# Reading a nanobody interface with a bacterial ATP-binding protein

The target is a bacterial ATP-binding protein, possibly one domain of a larger chain. The nanobody (VHH) is modelled against a helical surface that mixes exposed hydrophobic side chains with charged ones.

Target sequence: MHILKIKSEITNISQVESLIDNVCADLNISEDLYGNILIAVTEAANNAIVHGNAQNADKGVEFIVDRLNNELVFSVTDEGNGFDYDQLPDPTAPENIEKPDGRGIFLMKNLSDKIEFLENGSKVNITFALHE

Starting nanobody: QVQLVESGGALVQPGGSLRLSCAASGRTSGILFLRWYRQAPGKEREWVAYISYIGGYTLYEDSVKGRFTISRDDARNTVYLQMNSLKPEDTAVYYCAAFVFENGKVITYWGQGTQVTVSS

A model of the two together, with the target as the first chain:
């Protein structure tokens, strides 16, 4: 289990990328899965910083990485007010894909094996199967 | 399919500067992120700089912050790494890697690398 907390500044995403690189190296993750993890979790970090916390440096984003059997779970928690992602327009619709918010949700959903929005949208769990 | 070709590696004195280029060709419209990596002799490959094609922001590994700058020229399909205040510790083969969305997943494309040597 790895835990990282960062302030809501875009430049701090570099710490998230280092965390992902370390976790994936420790687990000998394939290059294809590594790319999916890197993109999906980086988009979650960007959403938490920009949309969740509105780039308020006084608010943090917490990342928890845990392995449960053959699954790797990234939990990303912001300190924002949240909103119900289930009630957003379809992120795969062409008009939503072109927008920054829609692209991020589209990537997280399509590159992971499971995505869960919790705590009114202020927490997301992104799950990747470690087949084999 | 994306092809990447790095160039600009050279021998340089400590304190000097180099600009590396990563020229992308093929189906480049799907590039989401591009990273520069480096691998020194006897060491593991490490990321150095990053540029998002989605949000346009840039990130740097701590040891190069303030000295290296990544930038992108969309018209030329080229990403640059400007390296200033070079140190012997920066000696490595430098690689670019493009993370491309294809058929519902991310495919990573690598260049062949360019050698940077910093010595007096």
């Amino acid at each position: 289990m790895h835990i990282l907390k960062i302030k809501s500044e875009i430049t701090n995403i570099s710490q998230v990328e280092s965390l992902i690189d370390n976790v994936c190296a420790d687990l000998n993750i394939s290059e294809d899965l590594y790319g999916n993890i890197l993109i999906a979790v980086t988009e979650a970090a960007n959403n938490a910083i920009v949309h969740g916390n509105a780039q308020n440096a006084d608010k943090g984003v917490e990342f928890i990485v845990d392995r449960l059997n053959n699954e790797l779970v990234f939990s990303v928690t912001d300190e924002g007010n949240g909103f119900d992602y289930d009630q957003l327009p379809d992120p795969t619709a062409p008009e939503n894909i072109e927008k920054p918010d829609g692209r991020g949700i589209f990537l997280m959903k399509n590159l992971s094996d499971k995505i869960e929005f919790l705590e009114n949208g202020s927490k997301v769990n992104i799950t990747f199967a470690l087949h084999e | 399919q994306v092809q990447l070709v790095e160039s600009g590696g050279a021998l340089v004195q400590p304190g000097g500067s180099l600009r590396l280029s990563c020229a992308a060709s093929g189906r480049t419209s799907g590039i989401l992120f591009l990273r520069w990596y480096r691998q020194a002799p006897g060491k593991e490959r490490e990321w150095v700089a990053y540029i998002s094609y989605i949000g346009g922001y840039t990130l740097y590994e701590d040891s190069v912050k303030g000295r290296f700058t990544i930038s992108r020229d969309d018209a030329r399909n080229t990403v640059y790494l400007q390296m200033n205040s070079l140190k012997p510790e920066d000696t490595a083969v430098y690689y670019c890697a493009a993370f491309v969305f294809e058929n519902g997943k991310v495919i990573t494309y690598w260049g062949q690398g360019t050698q940077v040597t910093v010595s007096s």

Nothing here is measured in a lab: the structures and the effect of each change are all computer predictions. Numbering runs sequentially along each chain, without an antibody scheme.

At the start, binder R35 in CDR1 forms salt bridges with target E17 and D21, while binder L32 and F33 cover target I39. CDR2 reaches target I10, I13 and R103, and CDR3 lies across target G35, L38, F106, L107 and L111. Every change is in the binder, and each variant is compared with the parent, meaning the best design so far.

## 1. F33→L

F33→L outperforms the starting design in silico and becomes the parent. The CDR1 phenylalanine rests against target I39 and T42, whereas leucine keeps only I39. Elsewhere, binder Y50 gains a hydrogen bond to target E17, while binder Y37 and W47 lose theirs. A smaller hydrophobic side chain may fit more easily here, though these mixed shifts offer no clear explanation.

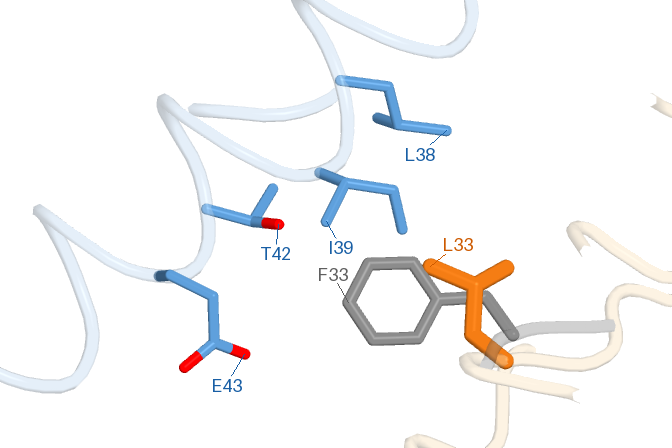
F33→L near target L38, I39, T42 and E43, with the old side chain in gray, the new one in orange and target residues in blue. In every panel, a dashed line is a polar contact in that particular model; the text follows the consensus of the predictions, so the two can differ.

## 2. Y57→W/T108→N

Y57→W/T108→N is predicted to bind worse, so the parent stays. In CDR2, tryptophan keeps tyrosine's contacts with target I10, I13 and N46 and adds T42. In CDR3, asparagine only grazes target E31, which threonine sits against. Binder R35 also loses its salt bridge to target E17, its hydrogen bond to Y34 and its contact with L38. That disturbance may be the cost, and either change could cause it.

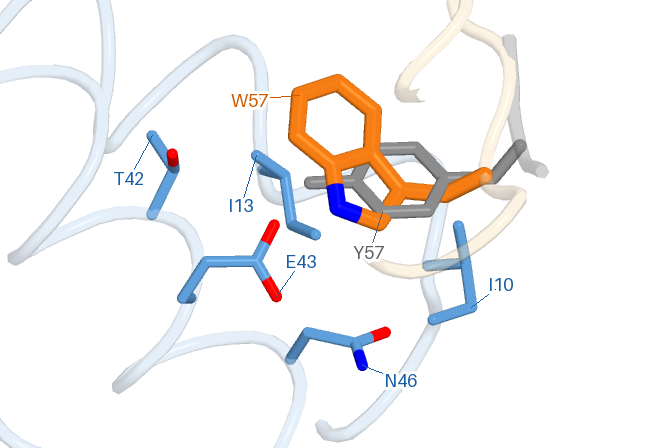
Y57→W with target I10, I13, T42 and N46.

## 3. I54→D

With I54→D, the variant outperforms the parent in silico by a wide margin and replaces it. Isoleucine in this CDR2 position lies against target E43 and L107. Aspartate instead forms a salt bridge with target R103, despite sitting near the like-charged E43. The hydrogen bonds from binder Y37 to target Y34 and from binder W47 to target S18 also return. A polar side chain probably suits this charged patch better than a hydrocarbon.

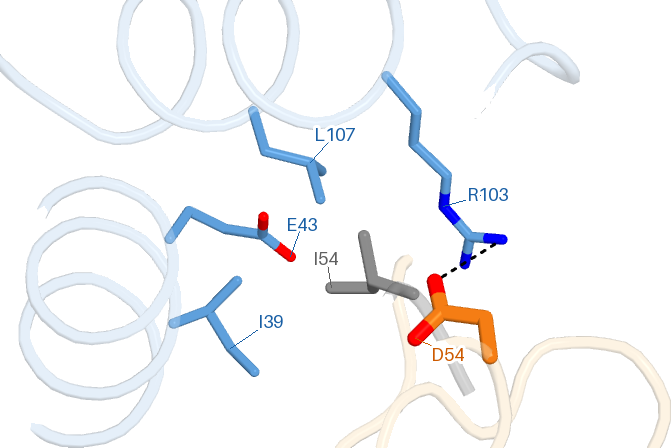
I54→D among target I39, E43, R103 and L107.

## 4. L59→F

Predicted binding is far worse with L59→F, and the change is dropped. The CDR2 leucine touches target T11, I13, S14 and E17. Phenylalanine reaches I10 but leaves S14 and E17, and binder D54 loses its salt bridge to target R103. The larger, flat ring seems to fit poorly along this helix.

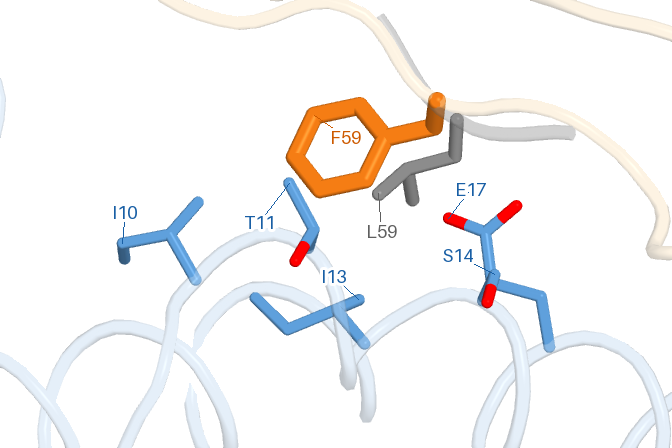
L59→F beside target I10, T11, I13, S14 and E17.

## 5. R35→G

R35→G badly underperforms the parent in silico. Arginine pairs with target E17 and D21, hydrogen bonds to Y34 and leans on L38. Glycine has no side chain for any of these jobs. The variant cannot be placed reliably on the target, so its contacts are unknown, and R35 stays.

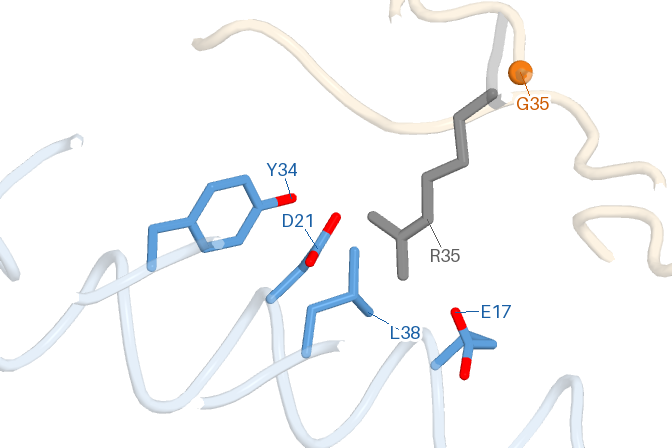
R35→G laid onto the parent's pose, with target E17, D21, Y34 and L38.

## 6. R35→N

R35→N is also predicted to bind far worse and is discarded. Again, no trustworthy arrangement of the complex emerges. Asparagine can form hydrogen bonds, but it is short and neutral, which suggests that polarity alone cannot replace arginine between target E17 and D21.

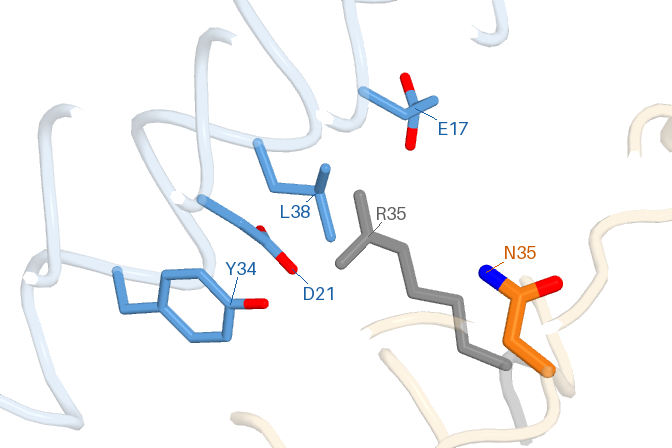
R35→N superposed on the parent's pose, near target E17, D21, Y34 and L38.

## 7. R35→I

The R35→I variant underperforms heavily in silico, leaving the parent in place. Isoleucine finds no lasting contact and the nanobody shifts: binder L32 leaves target I39, and binder W47 trades target S14 for L38. Taken together, the replacements at position 35 suggest that this acidic patch needs arginine's reach and positive charge.

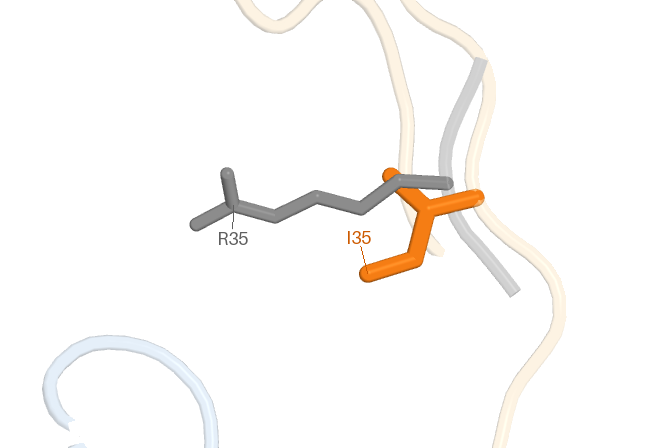
R35→I with the parent laid onto the new pose, where no target residue is close enough to draw.

## 8. L59→H/F101→I

L59→H/F101→I is predicted to bind much worse, and neither change is kept. Histidine touches target I10 and I13 but gives up leucine's contacts with T11, S14 and E17. In CDR3, isoleucine only skims target F106, L107 and L111, the hydrophobic patch that phenylalanine covers. Packing thins in both places, so the loss cannot be assigned to either alone.

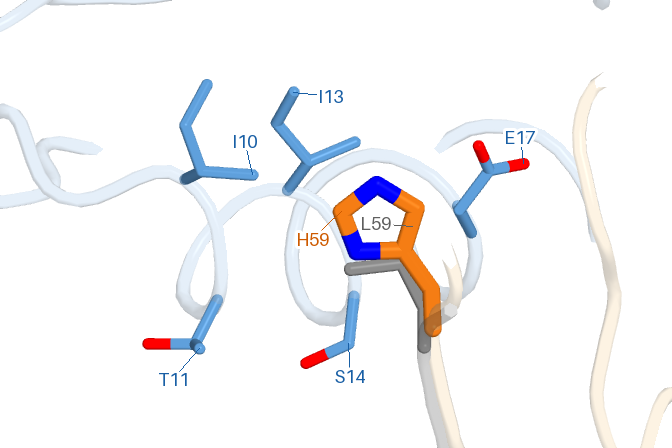
L59→H with target I10, T11, I13, S14 and E17.

## 9. V106→Y

In silico, V106→Y underperforms by a large margin and is set aside. The CDR3 valine nestles among target G35, N36, I39 and L111, with a backbone hydrogen bond to N36. With tyrosine, the nanobody adopts a different pose, in which the new residue meets target F106 and hydrogen bonds to N110. The ring is probably too large for the original space.

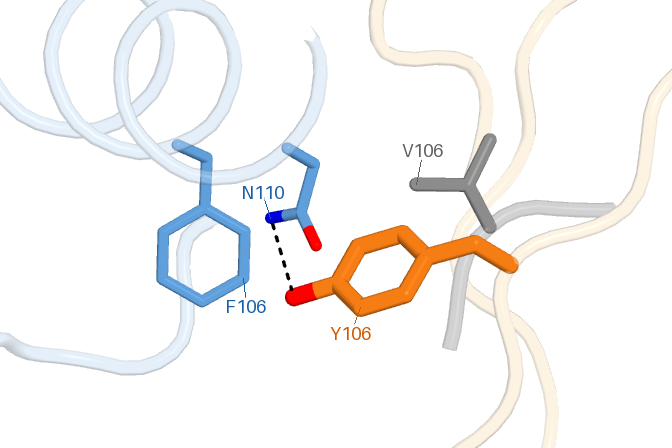
V106→Y with the parent laid onto the new pose, beside target F106 and N110.

## 10. Y53→F/F99→Y

Y53→F/F99→Y is predicted to bind worse, so the parent is retained. Binder position 53 in CDR2 has no consistent target contact with either ring. Binder F99 in CDR3 lies against target Y34, G35 and L38, while tyrosine keeps only L38. The added hydroxyl may disturb that fit, although an indirect effect from position 53 remains possible.

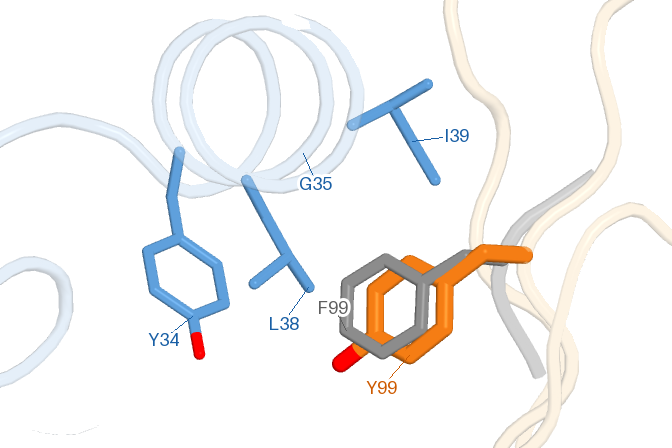
F99→Y near target Y34, G35, L38 and I39.

## 11. Y50→T

Y50→T strongly underperforms in silico and is not carried forward. The CDR2 tyrosine spans target E17 and T42, but threonine holds no stable contact. The nanobody moves, and binder W47 loses its hydrogen bond to target S18. Threonine is plausibly too short to support this part of the interface.

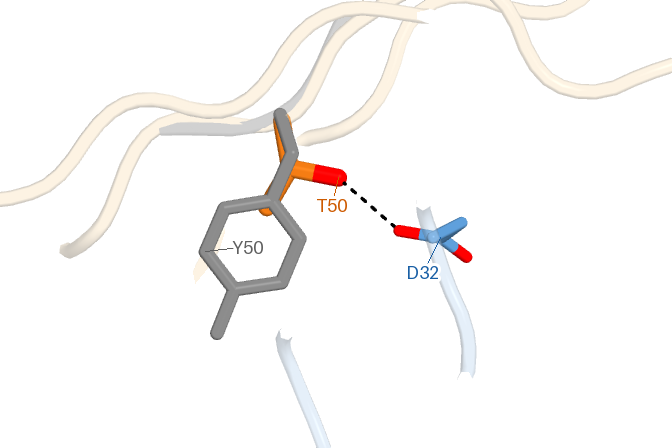
Y50→T with the parent laid onto the new pose, showing target D32.

## 12. G55→R/T108→I

G55→R/T108→I is predicted to bind better and becomes the parent. Where the CDR2 glycine makes no regular contact, arginine forms a salt bridge with target E43 and lies along N46. In CDR3, threonine only brushes target E31 and G35, whereas isoleucine settles against both and against Y34, which binder F99 now leaves. Both the charge pairing and the added nonpolar surface could help, and this variant does not separate them.

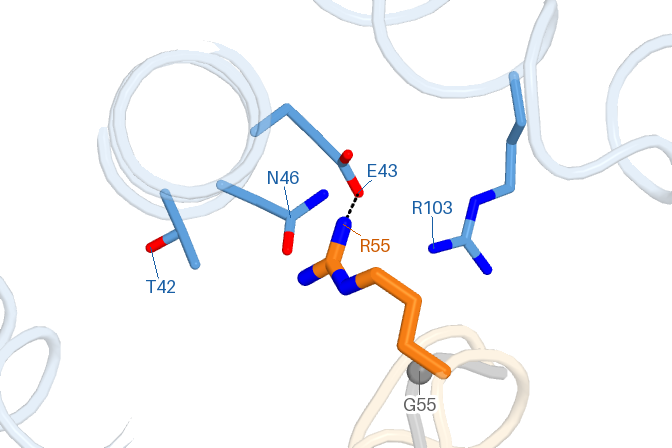
G55→R with target T42, E43, N46 and R103.

## 13. L32→V

L32→V performs about the same as the parent in silico, so leucine stays. The shorter CDR1 side chain keeps target I39 but no longer reaches L107, and binder F99 regains target Y34. Covering I39 may be enough at this position.

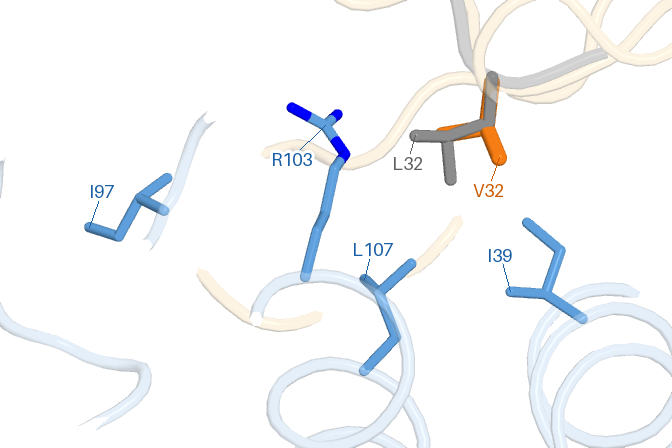
L32→V near target I39, I97, R103 and L107.

## 14. R55→Y

Predicted binding is essentially unchanged by R55→Y, and arginine is kept. Tyrosine replaces the salt bridge to target E43 with a hydrogen bond and close packing. It loses target N46 but rests against P100 and hydrogen bonds to that residue's backbone. These contacts may compensate for the lost charge pair.

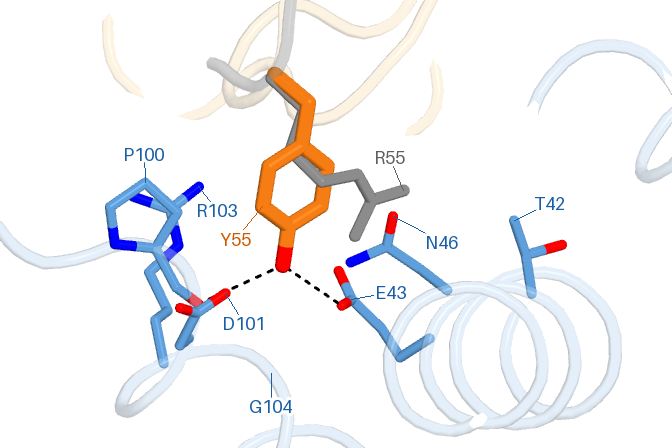
R55→Y among target E43, N46, P100 and R103.

## 15. Y50→L/Y57→L

Y50→L/Y57→L roughly matches the parent in silico and is not adopted. Binder L50 keeps target E17 but loses T42, while binder L57 touches target I10 just as tyrosine does. Neither CDR2 ring appears essential in this combination. Leucine may supply bulk at position 50 that threonine lacks, though the two are tested in different parents.

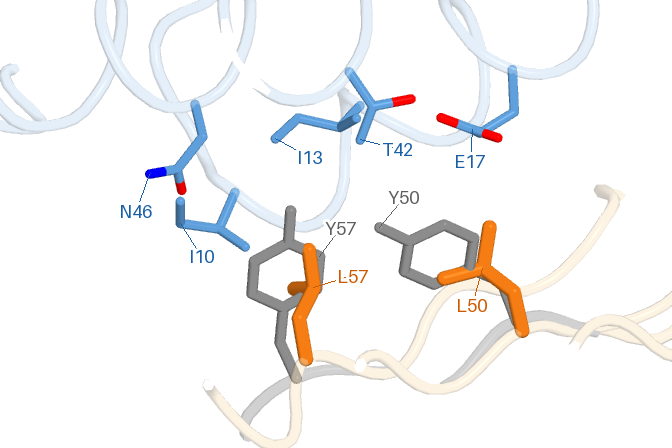
Y50→L/Y57→L with target I10, I13, E17, T42 and N46.

## 16. F101→L

F101→L is predicted to bind about as well as the parent, which stays. Phenylalanine covers target F106, L107 and L111, while leucine holds only L107, and binder L32 loses its own contact with that residue. The contacts do not explain why this costs so little.

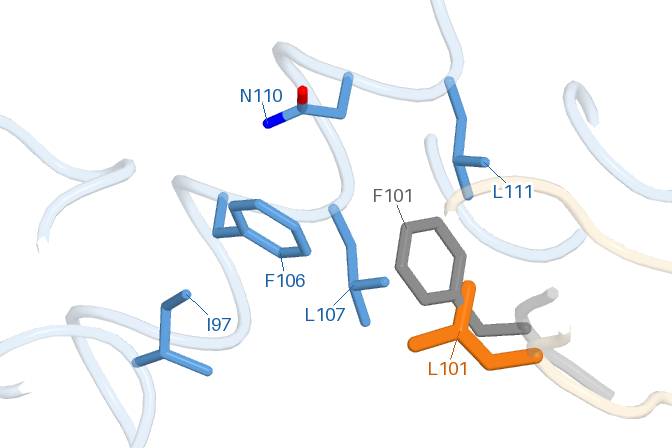
F101→L beside target F106, L107, N110 and L111.

## 17. D54→Q

D54→Q comes out level with the parent in silico, so aspartate remains. Glutamine gives up the salt bridge to target R103 and makes only glancing contact with E43, R103 and L107. The salt bridge therefore looks dispensable, at least in this parent. The gain from I54→D may owe as much to removing isoleucine from a charged patch as to adding a negative charge.

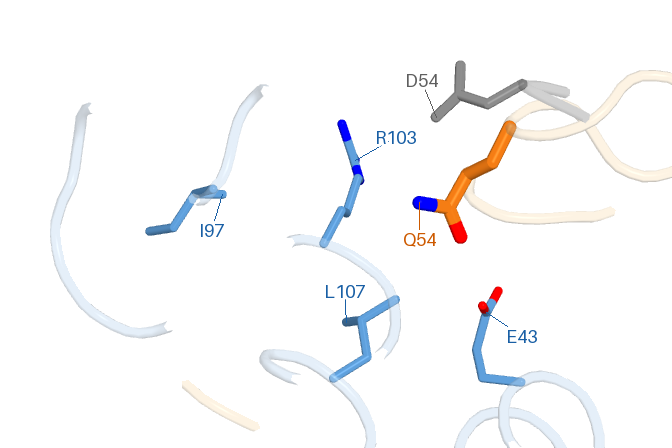
D54→Q with target E43, I97, R103 and L107.

## 18. G104→H

G104→H makes no appreciable difference to predicted binding and is not kept. Glycine and histidine alike only graze target N110 and L111. This CDR3 position seems to sit at the rim, where there is room for a side chain but little for it to do.

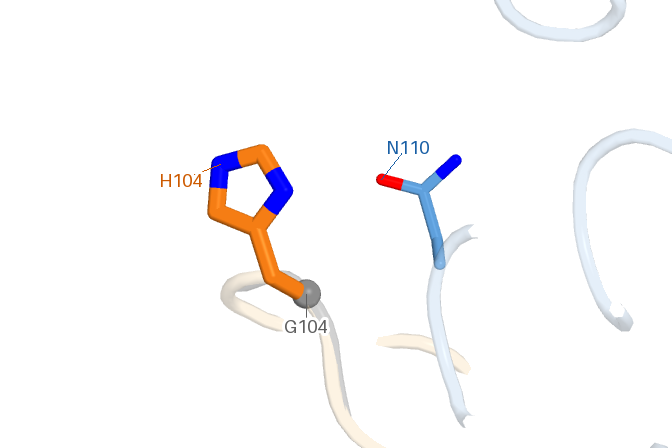
G104→H near target N110.

## The resulting design

The best design is variant 12, which carries F33→L/I54→D/G55→R/T108→I. It is predicted to bind far better than the start, and its interface is modelled with confidence.

Final nanobody: QVQLVESGGALVQPGGSLRLSCAASGRTSGILLLRWYRQAPGKEREWVAYISYDRGYTLYEDSVKGRFTISRDDARNTVYLQMNSLKPEDTAVYYCAAFVFENGKVIIYWGQGTQVTVSS

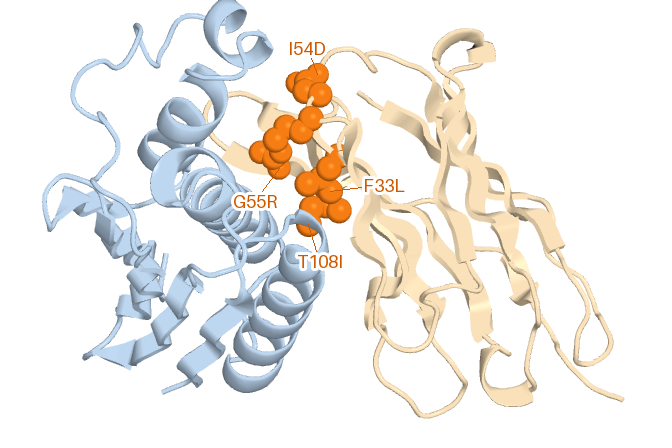
The whole final complex, with the target in pale blue, the binder in pale orange and side chains that differ from the start as orange spheres.

## What this target wants from a binder

The predictions favor arginine at binder position 35, reaching target E17, D21 and Y34. They also favor compact aliphatic side chains on the helices: binder L59 along target T11 to E17, binder V106 by target G35 and I39, and leucine over phenylalanine at binder position 33. Framework Y37 and W47 add hydrogen bonds, though neither is varied.

Near target E43 and R103, the models prefer a polar residue at binder position 54, with aspartate and glutamine comparable. Binder R55 and I108 are favored as a pair, and tyrosine can stand in at 55. Binder position 50 seems to need a reasonably large side chain against target E17, while V32, L101 and H104 are each tolerated.

The predictions argue against replacing binder R35, putting a large ring at 59 or 106, or shortening 50 to threonine. Binder W57, N108, H59, I101, F53 and Y99 appear only in pairs that underperform in silico, so they call for caution, with their individual effects unresolved.